Changes to a minibinder against an Aurantimonadaceae phage tail protein

Target, a phage tail protein from Aurantimonadaceae: MSSFMIATFTPPDNPSPGTTETHEPKVIRADFGDGYTQAAPAGLNSDRAEIEATWEILTPPERDQLVAFFTERGGFAPFYYRFPWHAEARKWTVERWSETLVVGSYHRINATFRESFTLAV

Starting binder: SKLEELKKENRKELKQIVDYIEEQKEKYIEEVIKKLKEEGKYSEEENQKIVEKKAKEYNAAMAKYVKKVEKYHKEQEEEAAQ

Folding the sequences together gives this model.
Amino acid sequence: MSSFMIATFTPPDNPSPGTTETHEPKVIRADFGDGYTQAAPAGLNSDRAEIEATWEILTPPERDQLVAFFTERGGFAPFYYRFPWHAEARKWTVERWSETLVVGSYHRINATFRESFTLAV
Amino acid sequence: SKLEELKKENRKELKQIVDYIEEQKEKYIEEVIKKLKEEGKYSEEENQKIVEKKAKEYNAAMAKYVKKVEKYHKEQEEEAAQ
């Protein structure tokens, strides 16, 4: 039963300033040779958001919480999270994250969030 | 004592964390300025106001991280004092 539920990500804090969102919509463009040009989305879900999220300094228990969640999701399982500048929660996967020991046992974590358009809930 | 050594280590660590944050702030602000110049959307005066706003937002966000570290240090010290 839990494998049908899409988890909600509850990080220890919002991502740091410097977190970035990128869009690269997929578009089909046609040039008909008479000066007429038509553009359309390349398919369903043609604009997939990608966010590079950063947590600048995490205490050891905070780092453990974050890494445990990303590890449990395995890079393929989607989850809900509402970034502070978004109106609503969206579905994401995190296929890649890195951690850097910055002071003592404290870590900076970077993670790449990719918007997921799965129909499963 | 072990408690006094922990407190000394925590104070040193907190200073290192604050120093790290200041370095990251400098890098963040440089990136904000770079993006504003690449866009070329606003006057220099408007860009400066945006930079000041971004710096204040950065400081506020980092203050929350520092408070969490201070709380974690306090919890460690209270546990060691038992």
């Amino acid at each position: 039963m839990s494998s049908f539920m899409i988890a909600t990500f509850t990080p220890p804090d919002n991502p740091s300033p410097g977190t970035t969102e990128t869009h690269e919509p997929k578009v089909i463009r046609a040039d008909f040779g008479d000066g007429y040009t038509q553009a359309a989305p390349a398919g369903l879900n043609s604009d997939r958001a990608e966010i590079e999220a950063t947590w600048e300094i995490l205490t050891p228990p905070e780092r453990d919480q974050l890494v445990a969640f990303f590890t449990e999701r395995g890079g393929f399982a989607p989850f809900y999270y509402r970034f502070p500048w978004h109106a609503e929660a969206r579905k994401w996967t995190v296929e890649r994250w890195s951690e850097t020991l910055v002071v003592g046992s404290y870590h900076r974590i970077n993670a790449t969030f990719r918007e997921s358009f799965t129909l499963a809930v | 004592s072990k408690l006094e050594e922990l407190k000394k280590e925590n104070r040193k660590e907190l200073k290192q964390i604050v120093d790290y944050i200041e370095e990251q702030k400098e890098k963040y602000i440089e990136e904000v300025i770079k993006k504003l110049k690449e866009e070329g959307k606003y006057s220099e005066e408007e860009n400066q106001k945006i930079v000041e706003k971004k710096a204040k937002e950065y400081n506020a966000a980092m203050a929350k991280y520092v408070k969490k570290v201070e709380k974690y240090h306090k919890e460690q010290e209270e546990e060691a004092a038992q």

Every structure here is a prediction, and every binding outcome is inferred from those structures without measurement.

1. The change E13->V replaces a glutamate in the binder's first helix that rests against target Y106 and hydrogen-bonds to it. The binder with this change is predicted to roughly match the starting design, which is retained. Valine keeps the packing without the hydrogen bond, suggesting that the bond adds little.

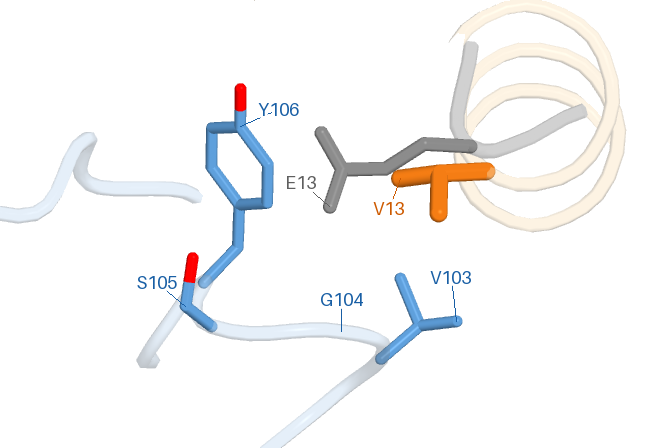
E13->V beside target V103, G104 and Y106, with the old side chain gray, the new one orange and target residues blue. Throughout, dashed lines are the polar contacts of just the one model drawn; the discussion ignores those that don't recur across predictions.

2. Y20->R replaces a first-helix tyrosine that lies against target I57, V102 and V103 and hydrogen-bonds to E56. One would expect this variant to bind more weakly than the starting design. Arginine touches only target V102, bonding to its backbone, and binder E13 loses its bond to target Y106. Reduced nonpolar contact and a positive charge near target R108 may both cost it.

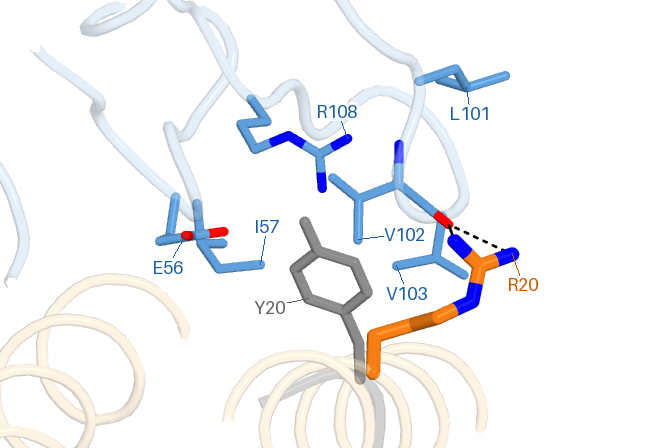
Y20->R beside target E56, I57, V102 and R108.

3. Y20->W puts a larger ring in place of the same tyrosine. In predicted binding, this is a step backward from the starting design. Tryptophan keeps target I57 and V102 but loses V103 and the bond to E56, while binder Q24 and K68 also lose contacts. Its bulk may disturb how the helices sit.

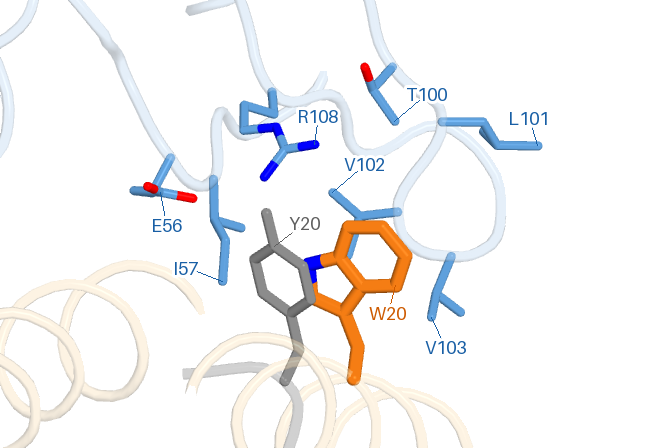
Y20->W beside target E56, I57, V102 and V103.

4. Y20->V comes with Y65->L and Y72->I in the second helix. Binder Y65 touches target D13 and E56 and hydrogen-bonds to S16 and the N14 backbone, while binder Y72 covers target T59, P60 and P61. For predicted binding, the combination is very harmful relative to the starting design. No reliable bound arrangement emerges. Removing so much aromatic surface is a plausible cause, though no single change can be blamed.

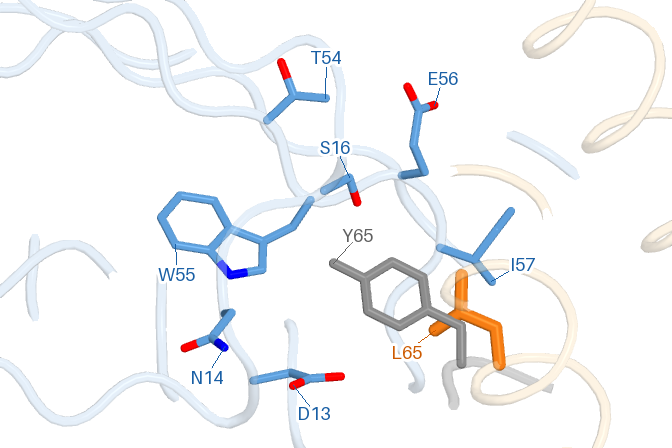
Y65->L beside target D13, N14, S16 and E56.

5. Y20->F removes the hydroxyl that bonds to target E56, and M62->L replaces a second-helix methionine touching the same glutamate. The computed verdict against the starting design is about neutral, and neither change is kept. Binder F20 meets target I57, V102 and R108, while binder L62 has no lasting contact. New polar links, including a salt bridge from binder K64 to target D13, may offset the hydrogen bonds lost.

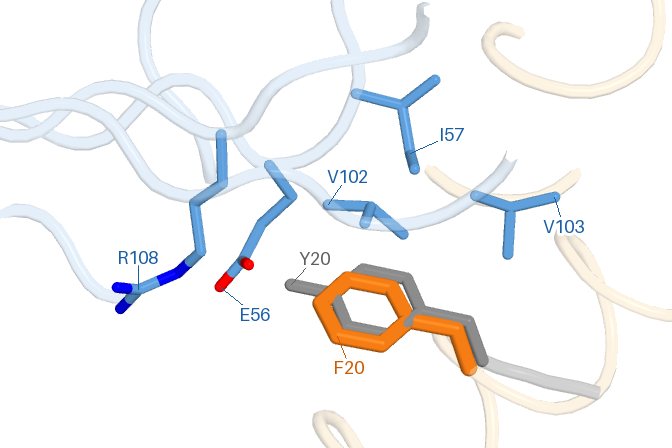
Y20->F beside target E56, I57, V102 and R108.

6. This design combines I17->Y, M62->R and K68->H. Binder I17, in the first helix, nestles against target I57, V103 and Y106, and binder M62 touches target E56. Binder K68 forms salt bridges with target D13 and E62 and bonds to the P12 backbone. As modeled, the set appears to impair binding severely relative to the starting design. The binder cannot be placed with confidence, perhaps because of crowding at position 17 or weakened charge pairing at 68.

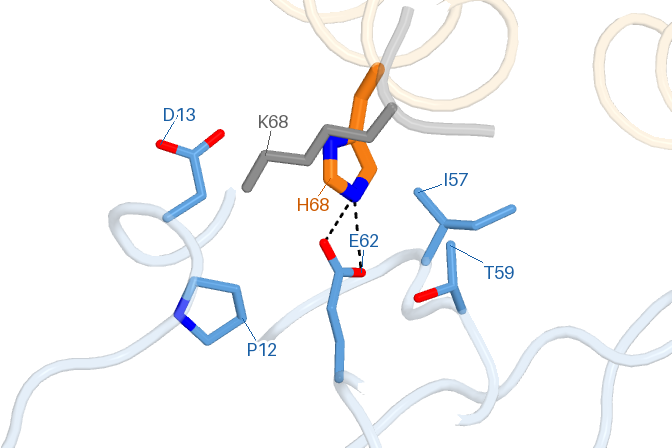
K68->H beside target P12, D13 and E62.

7. Y20->N and K68->G remove the ring lying on target I57, V102 and V103 and the lysine paired with target D13 and E62. This binder is predicted to fall far short of the starting design. Its position on the target is uncertain. Nonpolar packing and charge pairing probably suffer together, and glycine may also loosen the helix.

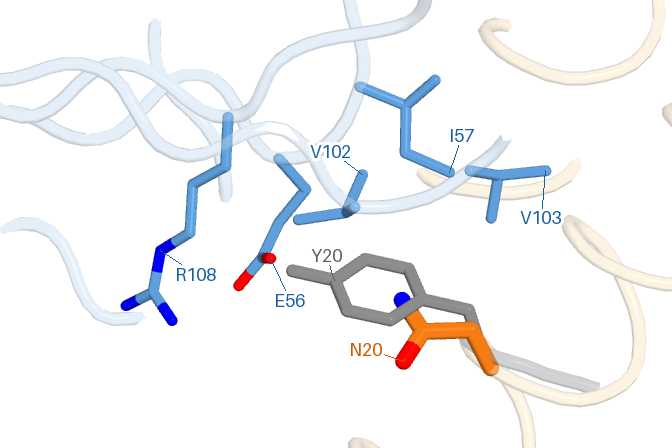
Y20->N laid onto the earlier design's pose, beside target E56, I57, V102 and V103.

8. I17->M, Y28->L and H73->F replace the isoleucine against target I57, V103 and Y106, a tyrosine on target P17 and G18, and a histidine hydrogen-bonded to target Y106. One would expect much weaker binding than with the starting design. No dependable complex emerges, so contacts cannot show which change is responsible.

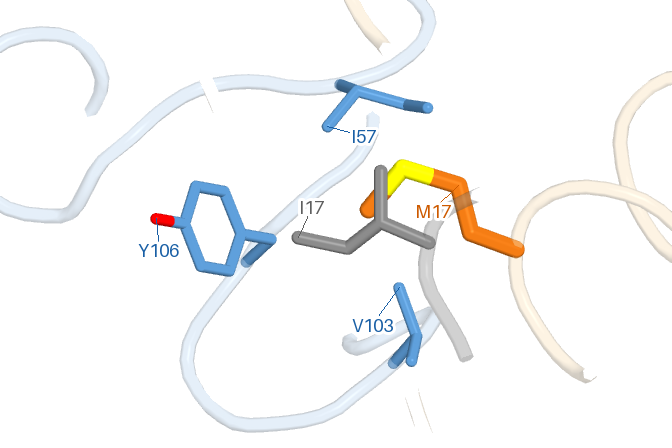
I17->M beside target I57, V103 and Y106.

9. I17->R and Y20->N put polar groups in place of the side chains covering target I57 and V103, and K68->E reverses the charge facing target D13 and E62. In predicted binding, this is a large step backward from the starting design. The model finds no convincing placement. Burying a charge at 17 and setting acid against acid at 68 are both plausible penalties.

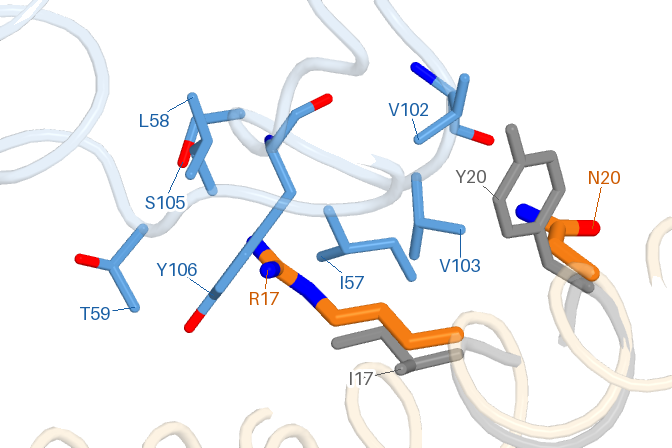
I17->R and Y20->N laid onto the earlier design's pose, beside target I57, V102, V103 and Y106.

10. E23->A replaces a first-helix glutamate that has no lasting contact with the target. For predicted binding it is beneficial, and this variant displaces the starting design as the best design so far. Alanine makes no steady contact either, but binder Y20 gains a hydrogen bond to the backbone of target E56, binder Q24 also bonds to that residue, and binder Y65 reaches target W55. The effect seems indirect: alanine may steady the helix, or the loss of negative charge may ease approach to the target's acidic groups.

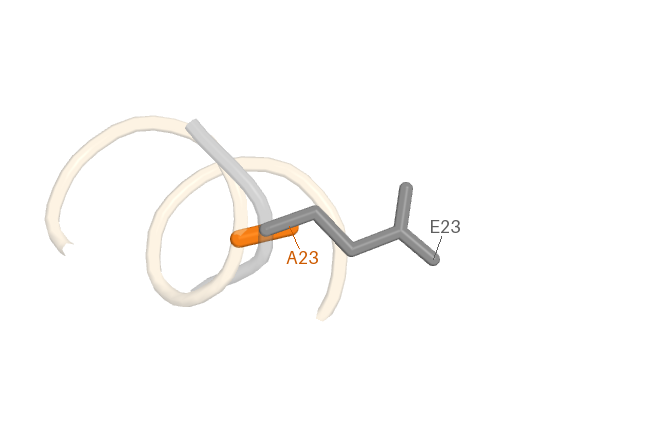
E23->A, with no target residue close enough to be drawn.

11. Y28->L and A61->W alter residues on different helices that both touch target P17, the tyrosine also reaching G18. The computed verdict is about neutral against the best design so far, which stands. Leucine keeps only target P17, while tryptophan spreads over S16, P17 and E56. Added packing may balance the hydrogen bonds lost by binder E13, Y20 and Q24.

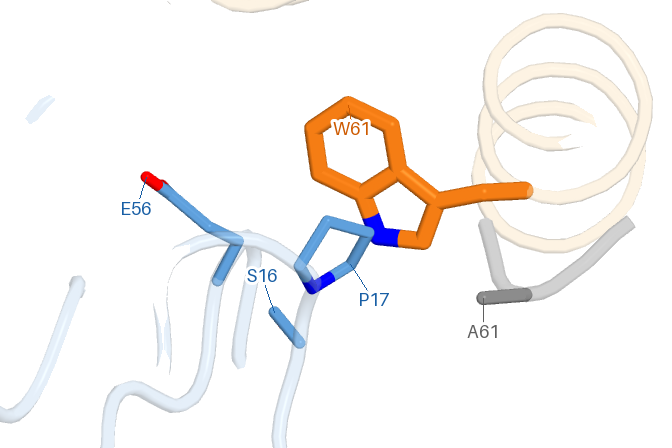
A61->W beside target S16, P17 and E56.

12. Y58->W enlarges a second-helix ring on target P17. Y65->T shrinks a residue that touches target D13, W55 and I57 and bonds to S16 and the N14 backbone. As modeled, the pair appears to enhance binding over the best design so far, and both are carried forward. Binder W58 spans target P17 and E56, while binder T65 only grazes target I57. The broader ring may supply useful packing, and the old hydrogen bonds at 65 seem dispensable here, but the changes are not tested separately.

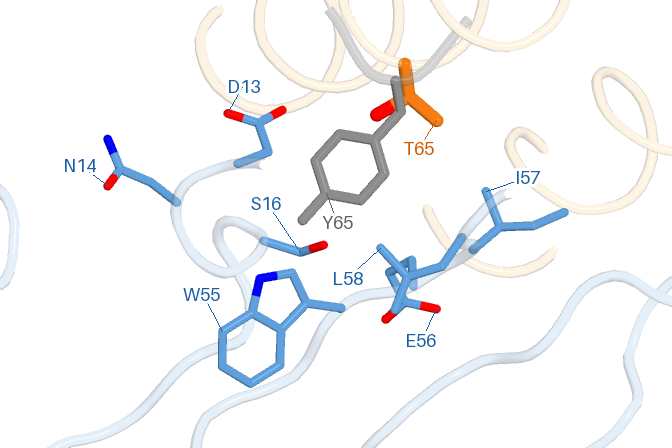
Y65->T beside target D13, N14, S16, W55 and I57.

13. I17->K replaces the isoleucine seated among target I57, V103 and Y106. This binder is predicted to greatly underperform the best design so far. No trustworthy bound arrangement remains. Because the change stands alone, it marks position 17 as critical, probably because this nonpolar patch cannot accommodate a long, charged side chain.

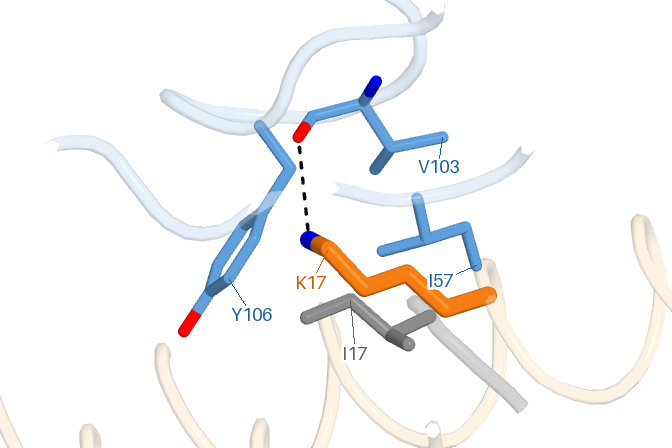
I17->K beside target I57, V103 and Y106.

14. I17->V shortens the same isoleucine, and I21->L alters a residue one turn along that lacks steady target contact. One would expect binding about as tight as with the best design so far, which is retained. Valine holds target V103 and Y106 but gives up I57, which binder L21 now touches. The neighbor may be filling the vacated space.

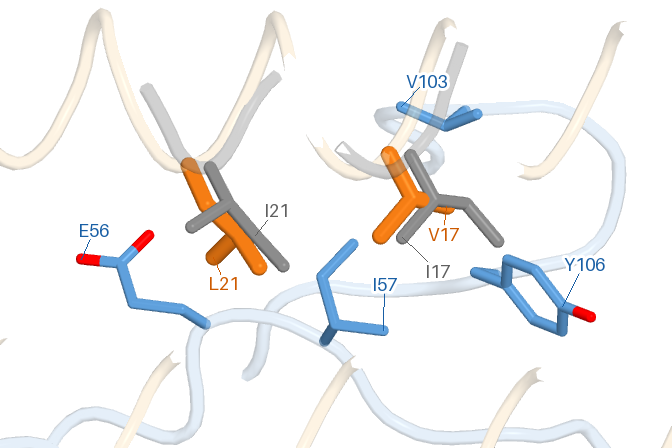
I17->V and I21->L beside target I57, V103 and Y106.

15. W58->F reduces the ring on target P17 and E56, and Y72->M replaces the ring on target T59, P60 and P61. In predicted binding, this is a step backward from the best design so far. Phenylalanine loses target E56, methionine loses target P61, and binder H73 no longer bonds to target Y106. Broad rings probably cover these proline-bearing surfaces better, though either change could dominate.

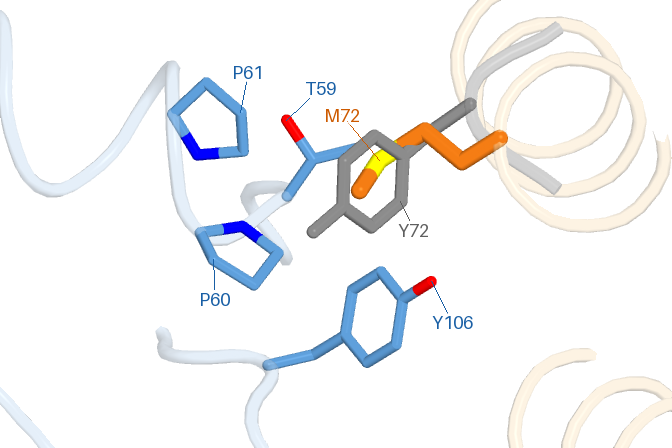
Y72->M beside target T59, P60, P61 and Y106.

16. This design combines Q16->H, Y20->F and H73->Q. Binder Q16 only brushes target V103, and binder H73 hydrogen-bonds to target Y106. Binder Y20 lies on target I57, V102 and V103 and bonds to E56 and R108. For predicted binding the set is beneficial, and it becomes the best design so far. Binder H16 rests on target V102 and V103 and bonds to the V102 backbone. Phenylalanine meets target I57, V102 and R108, and glutamine scarcely reaches Y106. Binder I21 and Y72 gain contact with target I57 and Y106 respectively. The histidine's hold on the target strand may outweigh the lost hydrogen bonds, but its share is not isolated.

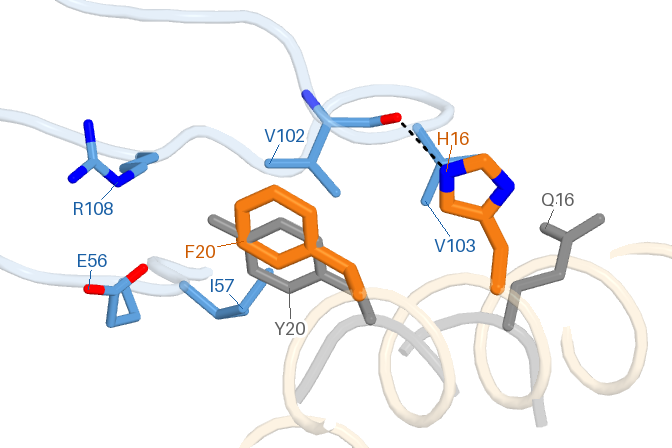
Y20->F and Q16->H beside target I57, V102, V103 and R108.

17. E13->L replaces a glutamate now resting on target V103, and I17->Y replaces the isoleucine against target I57, V103 and Y106. The computed verdict is strongly destabilizing for binding relative to the best design so far. The binder has no well-defined placement. Tyrosine may be too large for position 17, which would agree with design 6, although other changes accompany it both times.

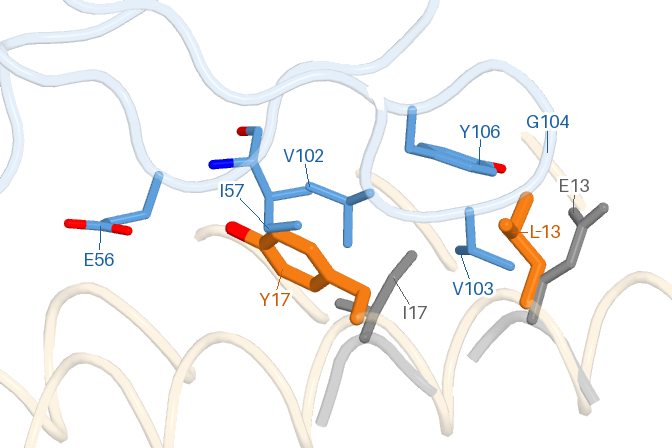
I17->Y and E13->L laid onto the earlier design's pose, beside target I57, V103 and Y106.

18. F20->D, Q24->E and A61->S replace the ring on target I57, V102 and R108, the glutamine bonded to target E56, and the alanine on target P17. This binder is predicted to roughly match the best design so far, and the changes are not kept. Both new acids form salt bridges with target R108 but lie near the like charge of E56, while serine stays on P17. Charge pairing may compensate for the lost ring and the repulsion.

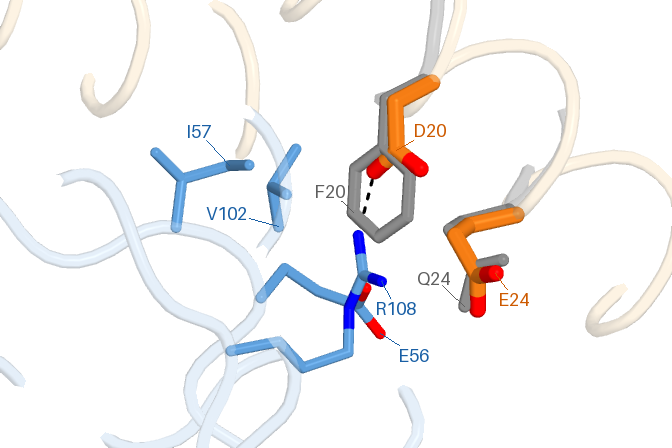
F20->D and Q24->E beside target E56, I57, V102 and R108.

The best design overall is design 16, which carries Q16->H, Y20->F, E23->A, Y58->W, Y65->T and H73->Q. Its interface is modeled with confidence, and it is predicted to bind far better than the starting design.

Final binder: SKLEELKKENRKELKHIVDFIEAQKEKYIEEVIKKLKEEGKYSEEENQKIVEKKAKEWNAAMAKTVKKVEKYQKEQEEEAAQ

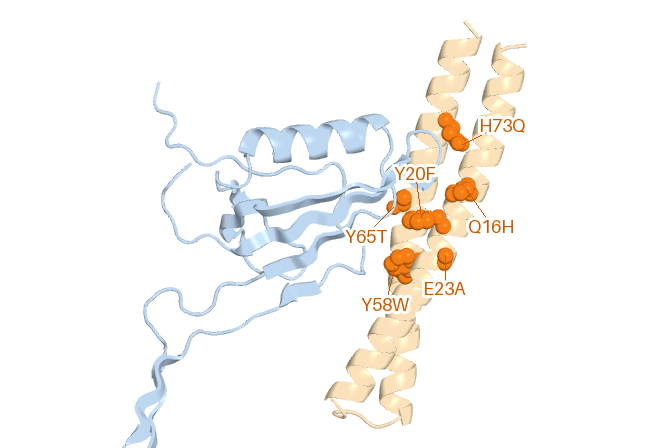
The whole final complex, with the target pale blue, the binder pale orange and the side chains that differ from the start as orange spheres.

On the first helix, the predictions favor a compact, branched, nonpolar residue at binder position 17, facing target I57, V103 and Y106. Isoleucine serves, as does valine with leucine at 21, whereas every design with a longer, charged or aromatic residue there fares far worse. Position 20 suits phenylalanine or tyrosine, and tolerates aspartate in a design where it and glutamate at 24 pair with target R108. Arginine and tryptophan are disfavored at 20, as are the combinations containing valine or asparagine there. Histidine at 16, along the target V102 strand, belongs to a favored set, and alanine at 23 helps from outside the interface.

On the second helix, the predictions favor broad rings at binder positions 58 and 72, over target P17 and P60 to P61, and lysine at 68 between target D13 and E62, although this evidence comes from combined changes. Designs that shrink these rings or remove that charge are disfavored. The hydrogen bonds from binder positions 13, 65 and 73 appear expendable when the surrounding packing holds.